# Interface review of a minibinder against an IgA1 constant domain

A strand phenylalanine stood out on the target, an Ig-like domain of human immunoglobulin heavy constant alpha 1. It belonged to a hydrophobic patch bordered by loops carrying glutamates, and the first two helices of a 71-residue minibinder lay across it.

Target sequence: PEVHLLPPPSEELALNELVTLTCLARGFSPKDVLVRWLQGSQELPREKYLTWASRQEPSQGTTTFAVTSILRVAAEDWKKGDTFSCMVGHEALPLAFTQKTID

Starting binder: SNESPMDFLARVILNGGGEELLRAMARIKARRTARALGLSPEEERRLVEVEAEGLREYVEDYRRRAAAAAQ

The predicted pose of the binder on its target:
């Protein structure tokens, strides 16, 4: 599976209100997947972010899935240099999980 | 930065993930084994407890190592 953690769009940073962090996981099978967010070392409550149900990717023979999760945080927390991580759990990963970190 | 993946998981569990995250990971690991070996649902449930206990032991070991490094 591939996991990508995307930084906020520059337009959100200019507005200085909320910024959106996006975590994409794709190319995995079966569909069951865990997504969690961290700020620094602290796991964020699941009600603080939105994760879509994993969806089947278009394919000609191999069935794979993808999932998207977004976290909206105060622009000031992002700008002050807090680190944010997306943790993805899936049975096909070497240790059953991986993570990506951004600041 | 140079933290191993298992130490990262242990740290997250200690810093808010708690038993809920620990058991979620245990279920994923148990599901992998159950699928590979054709285990029954009851066998899979028992395996979840084995995986959870192993992970608890790892997290406790991590906690001790982190405490020692801070001295």
């Amino acid at each position: 599976p591939e996991v990508h953690l995307l930084p906020p769009p520059s337009e959100e940073l200019a507005l200085n209100e909320l910024v959106t962090l996006t975590c994409l996981a794709r190319g995995f099978s079966p569909k069951d997947v865990l997504v969690r967010w961290l700020q620094g070392s602290q796991e964020l409550p699941r009600e603080k972010y939105l994760t879509w149900a994993s969806r089947q990717e278009p394919s000609q023979g191999t069935t794979t899935f993808a999932v998207t999760s977004i976290l909206r945080v105060a622009a000031e927390d992002w700008k002050k240099g807090d680190t944010f991580s997306c943790m993805v759990g899936h049975e096909a990963l070497p240790l059953a999980f991986t993570q990506k970190t951004i600041d | 930065s140079n933290e191993s993946p298992m130490d990262f998981l242990a740290r997250v569990i200690l810093n808010g993930g708690g038993e809920e995250l620990l058991r979620a990971m245990a279920r994923i690991k148990a599901r992998r084994t159950a699928r590979a070996l054709g285990l029954s649902p009851e066998e899979e449930r028992r395996l979840v407890e084995v995986e959870a206990e192993g992970l608890r032991e790892y997290v406790e070991d991590y906690r001790r190592r982190a405490a020692a490094a801070a001295q």

All structures and outcomes here were computed predictions, untested by experiment. Below, target residues are labelled as such, and all others are the binder's.

## The sheet face and its flanking loops

Arginine in place of Phe8, on helix 1, left a binder predicted to be weaker, and the start remained the running best. The ring had rested against target Leu38, Met87, Phe97 and Gln99, whereas arginine kept only the glutamine. The lost hydrophobic cover probably mattered, at least in this sequence background.

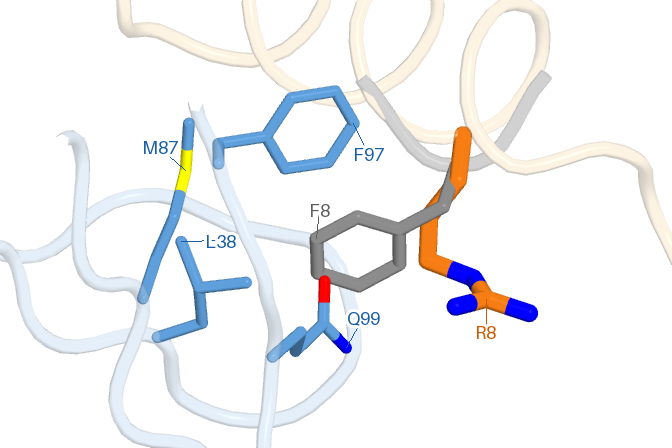
Arginine (orange) in place of Phe8 (gray), with target Leu38, Met87, Phe97 and Gln99 in blue. The close-ups each come from a single predicted structure, whose polar contacts are dashed; the discussion ignores those that don't recur across predictions.

Aspartate in place of Glu20 and glutamine in place of Arg32, both on helix 2, appeared slightly beneficial to predicted binding and were carried forward. The shorter acid kept the salt bridge to target Arg46 and added one to target Arg36. Glutamine preserved the hydrogen bonds to the backbone of target Glu91 and Leu93, suggesting that a neutral donor sufficed. Either swap could have supplied the gain.

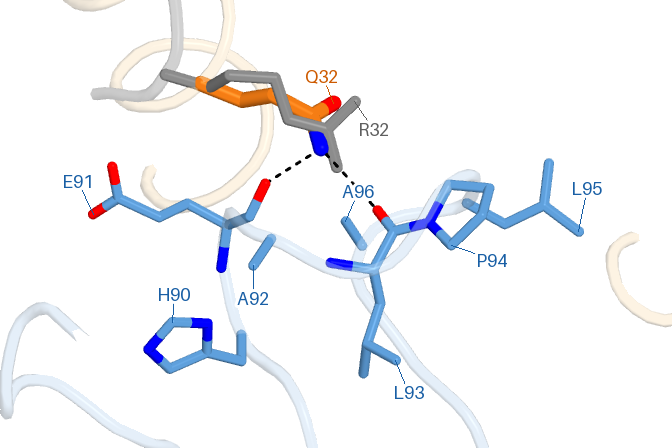
Glutamine in place of Arg32, beside the target loop from His90 to Ala96.

By the model's reckoning, the mutant with leucine in place of Glu3 and arginine in place of Lys29 was weaker than the running best, and it was discarded. Position 3, in the N-terminal loop, held no lasting contact either way. On helix 2, Lys29 had grazed target Leu95 and Ala96, and arginine hydrogen-bonded to that leucine's backbone. Asp20, however, lost its bridge to target Arg36, a possible source of the decline.

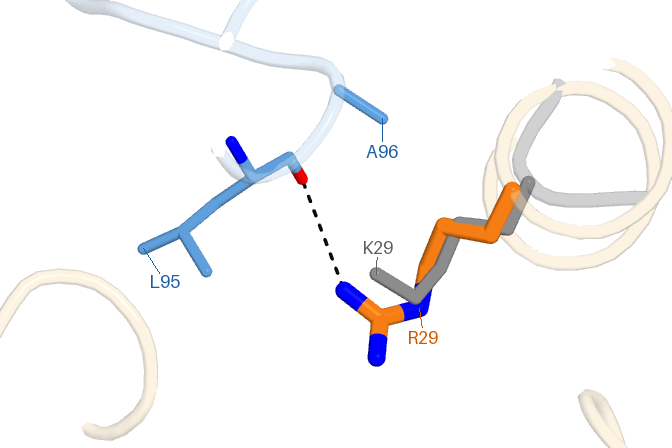
Arginine in place of Lys29, near target Leu95 and Ala96.

Arginine in place of Asn15 and glutamate in place of Leu21 rendered the binder far less potent in prediction, and neither was kept. In the loop after helix 1, Asn15 had touched target Ser41 and made backbone hydrogen bonds with target Gln42 and Glu43. On helix 2, Leu21 had lightly brushed target Leu34, Arg36, Glu43 and Met87. The mutant could not be placed reliably, so a disturbed loop and a partly buried charge were only candidate causes.

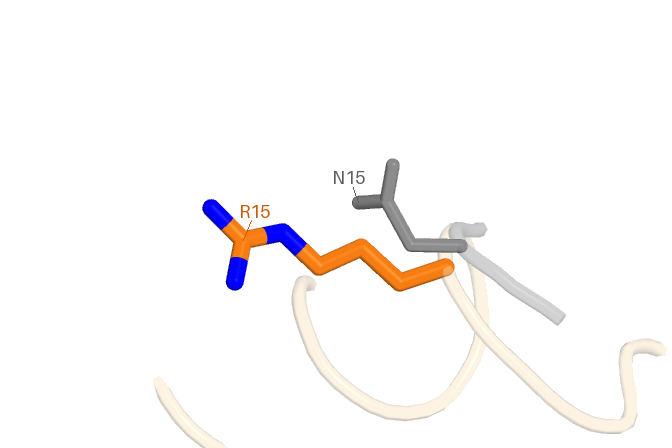
Arginine in place of Asn15, with the old binder laid onto the new pose and no target residue near enough to draw.

## Helix 2 and the surface around target Glu91

With isoleucine in place of Met25 and arginine in place of Lys29, the binder ranked slightly above the running best in predicted binding, and replaced it. Methionine had lain against target Met87, Ala96 and Phe97, while the shorter, branched isoleucine only skimmed the sheet. Arg29 now met target Ala96 and Ala24 met target Leu34, though Phe8 lost target Phe97. Since Arg29 had also featured in a losing mutant, its value may have depended on its neighbours.

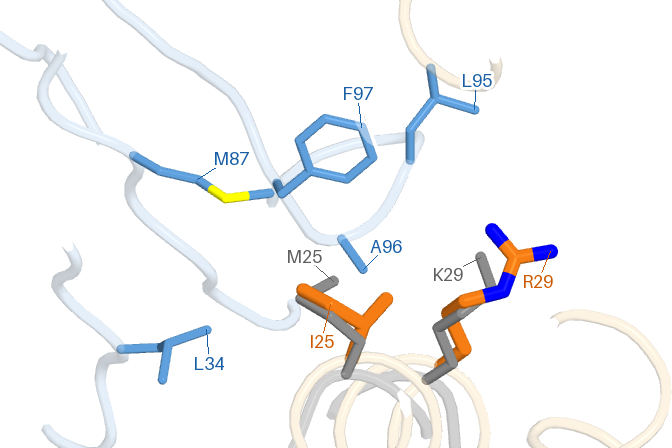
Isoleucine in place of Met25 and arginine in place of Lys29, with target Leu34, Met87, Leu95, Ala96 and Phe97.

Given asparagine in place of Phe8, methionine in place of Ile28 and tryptophan in place of Arg29, modelled binding dropped sharply, and the running best stood. Ile28 had nestled among target Leu34, Gly89, His90, Glu91 and Ala96, Arg29 had shared that alanine, and Phe8 had covered target Leu38 and Gln99. Reshaping both helices' contacts may have spoiled the fit, but no dependable pose emerged to show how.

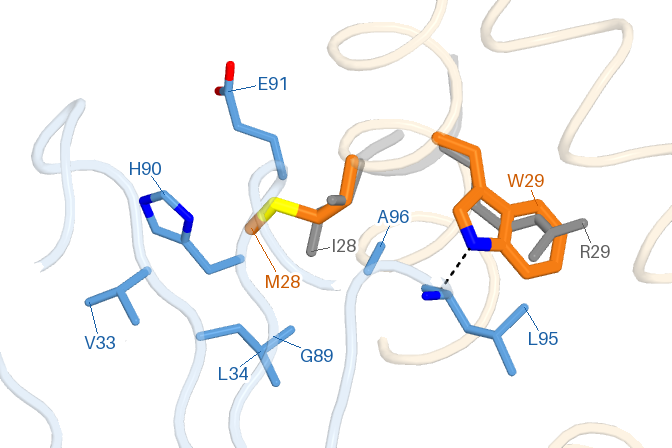
Methionine in place of Ile28 and tryptophan in place of Arg29, with target Leu34, Gly89, His90, Glu91 and Ala96.

Lysine in place of both Leu21 and Arg35 left a binder expected to be much weaker, which was set aside. Leu21 had contacted target Met87, and Arg35 had formed a salt bridge with target Glu91. The mutant's placement was uncertain. Lysine could in principle have kept that bridge, making a charge beside the methionine the likelier problem.

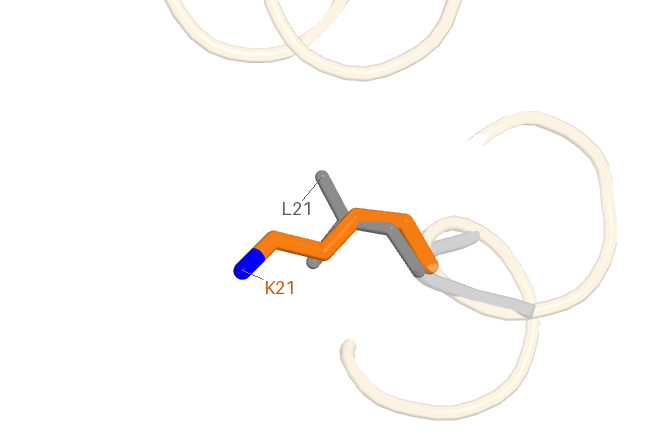
Lysine in place of Leu21, with the old binder overlaid on the new pose and no target residue in drawing range.

Glutamine in place of Phe8 and arginine in place of Gln32 appeared detrimental to computed binding and were not retained. Gln8 lost the ring's contact with target Leu38 and scarcely reached target Gln99. Arg32 added a hydrogen bond to the backbone of target Pro94, but Asn15 lost its backbone pairing with target Glu43, and Asp20 its bridge to target Arg36. The added bond apparently did not offset the losses.

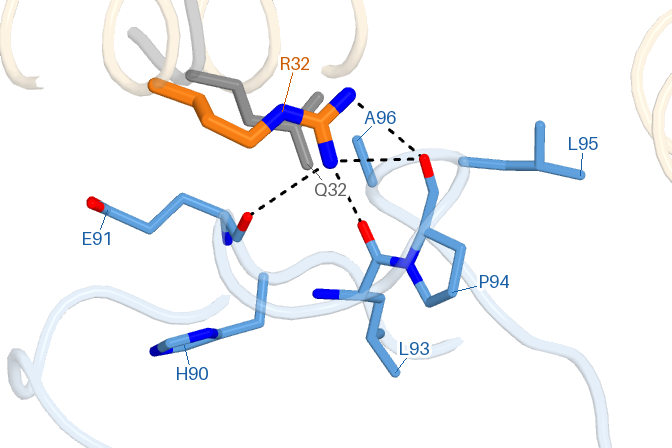
Arginine in place of Gln32, with target Glu91, Leu93, Pro94 and their neighbours.

By the model's reckoning, the mutant with lysine in place of Leu37 was a stronger binder, and it became the running best. Neither side chain at this helix 2 position engaged the target consistently, so the contacts did not explain the gain. Lysine may simply have suited the binder's own surface better.

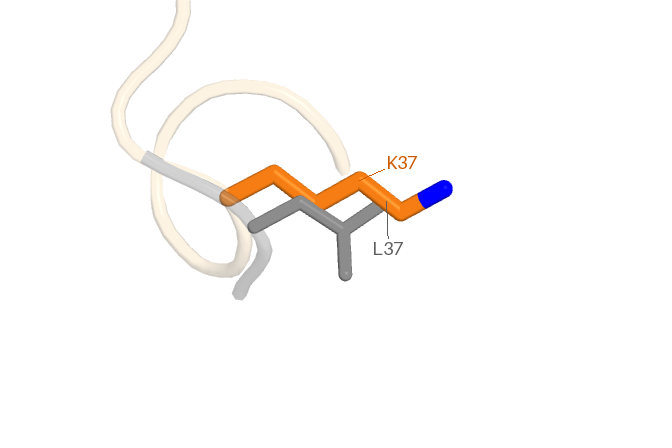
Lysine in place of Leu37, with no target residue close enough to show.

Valine in place of Arg11 and tyrosine in place of Ile28 rendered the modelled binder less potent, and both were dropped. On helix 1, valine still touched target Ser41 but could not keep arginine's hydrogen bond to it. Tyrosine gained a hydrogen bond to target Asp32 while giving up target Leu34 and Ala96, and Ala24 also lost target Leu34. The large ring perhaps fitted less snugly than isoleucine.

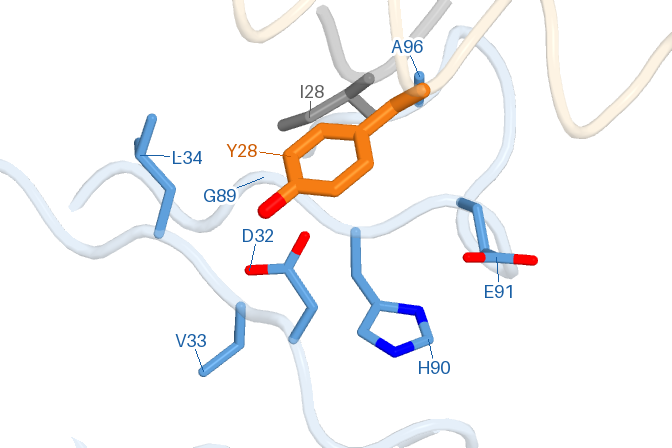
Tyrosine in place of Ile28, with target Asp32, Leu34, Gly89, His90, Glu91 and Ala96.

## The patch at target Leu38 and Met87

With threonine in place of Val12 and glutamine in place of Leu21, the binder was predicted to rank far below the running best, which stayed. Thr12, on helix 1, still met target Leu38, and Gln21 still met target Met87, but Phe8 lost both, and Asn15 lost its backbone pairing with target Glu43. Polar groups against this greasy patch probably shed water without gaining hydrogen bonds in return.

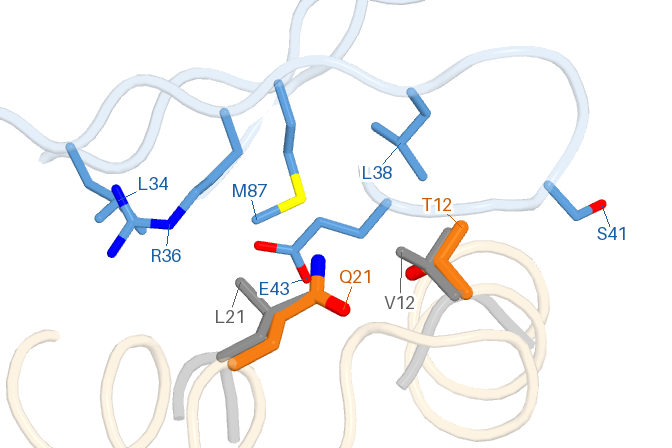
Glutamine in place of Leu21 and threonine in place of Val12, with target Leu34, Arg36, Leu38, Ser41, Glu43 and Met87.

Predicted binding, given valine in place of Pro5 and glycine in place of Leu21, fell steeply, and the mutant was rejected. Pro5, early in helix 1, had leaned on target Leu95. Glycine removed the side chain facing target Met87 and may have loosened helix 2, although no trustworthy pose was found. Every mutant lacking Leu21 had fared very badly, but each carried a second swap.

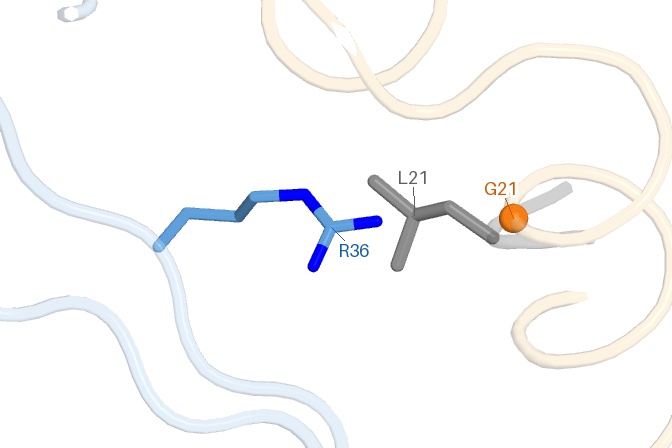
Glycine in place of Leu21, with the old binder laid onto the new pose and target Arg36 shown.

Serine in place of Val12 and isoleucine in place of Leu14 left a binder computed to be about equally good, and neither was adopted. Serine made only glancing contact with target Leu38, Glu43 and Met87, while position 14, also on helix 1, had no regular partner before or after. This tolerance of a polar residue at position 12 pointed toward Gln21 as the main liability in the threonine mutant.

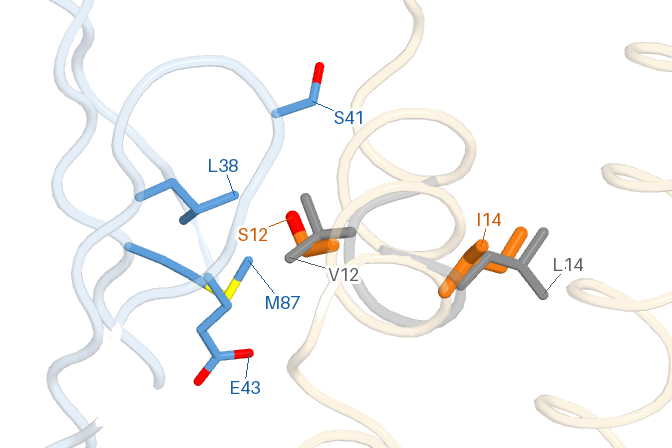
Serine in place of Val12 and isoleucine in place of Leu14, with target Leu38, Ser41, Glu43 and Met87.

## The helix 1 edge and helix 3

Leucine in place of Glu3, arginine in place of Phe8 and alanine in place of Leu47 together appeared beneficial to predicted binding, giving a new running best. Position 3 and position 47, on helix 3, made no sustained contact. Arg8 gave up target Leu38 and Met87 and only brushed target Gln99, while hydrogen bonds from Arg11 to target Ser41 and Asn15 to target Glu43 disappeared. Met6 and Ile25, however, both gained target Phe97. Arg8 alone had hurt the starting design, so the accompanying or intervening swaps may have let the helices settle differently.

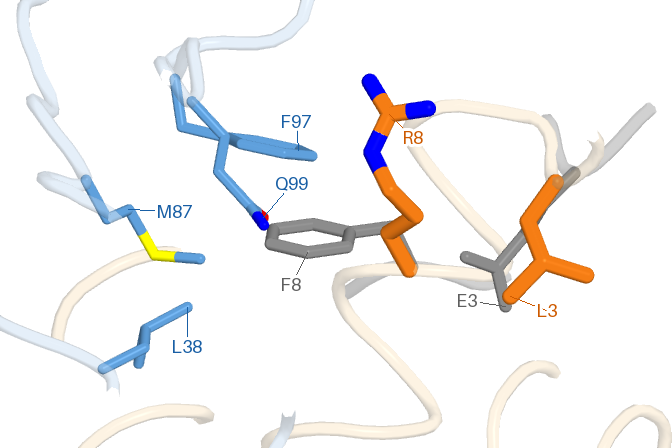
Arginine in place of Phe8 and leucine in place of Glu3, with target Leu38, Met87, Phe97 and Gln99.

By the model's reckoning, the mutant with alanine in place of Val48 bound about as well as the running best, and it was not taken up. This helix 3 position had no stable target partner in either form. Elsewhere, Met6 gained target Leu95 and Leu21 gained target Glu43, while Asn15 lost its hydrogen bond to target Gln42.

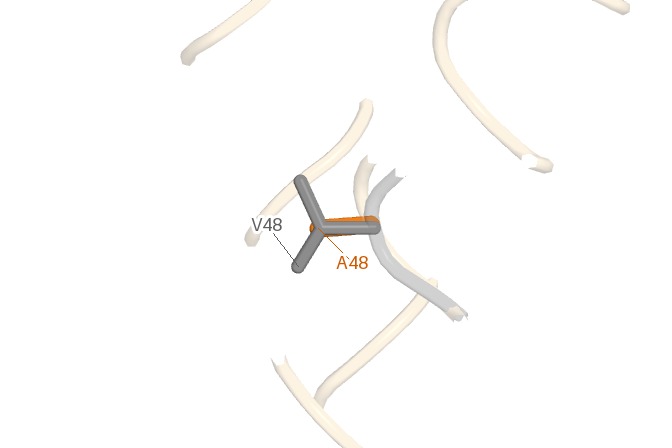
Alanine in place of Val48, with no target residue near enough to appear.

## The whole interface

The best design overall was the mutant that added Leu3, Arg8 and Ala47 to the previously retained Asp20, Ile25, Arg29, Gln32 and Lys37. It was predicted to bind far better than the start, with a confidently modelled interface.

Final binder: SNLSPMDRLARVILNGGGEDLLRAIARIRARQTARAKGLSPEEERRAVEVEAEGLREYVEDYRRRAAAAAQ

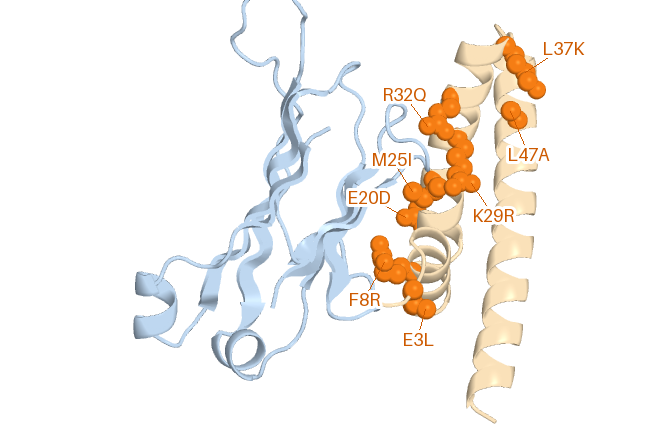
The final complex, with the target pale blue, the binder pale orange and side chains that differ from the start as orange spheres.

The predictions favored nonpolar side chains across the middle of the site: Pro5 on target Leu95, Met6, Leu9 and Ile25 around target Phe97, Leu21 on target Met87, and Ala24 and Ile28 beside target Leu34. At the rim they favored polar partners: an acid at 20 for target Arg46, a hydrogen-bond donor at 32 for the backbone of target Glu91 and Leu93, and a base at 35 for target Glu91. Asn15 and Arg29 added hydrogen bonds to target Gln42 and Leu95, respectively. These assignments rested on contacts and combined swaps rather than isolated tests.

Position 12 accepted valine or serine, the need for a ring at 8 seemed to depend on context, and lysine at 37 helped from outside the interface. The predictions disfavored mutants that replaced Ile28 with a longer or bulkier residue and, most consistently, those with a charge, a polar amide or glycine in place of Leu21.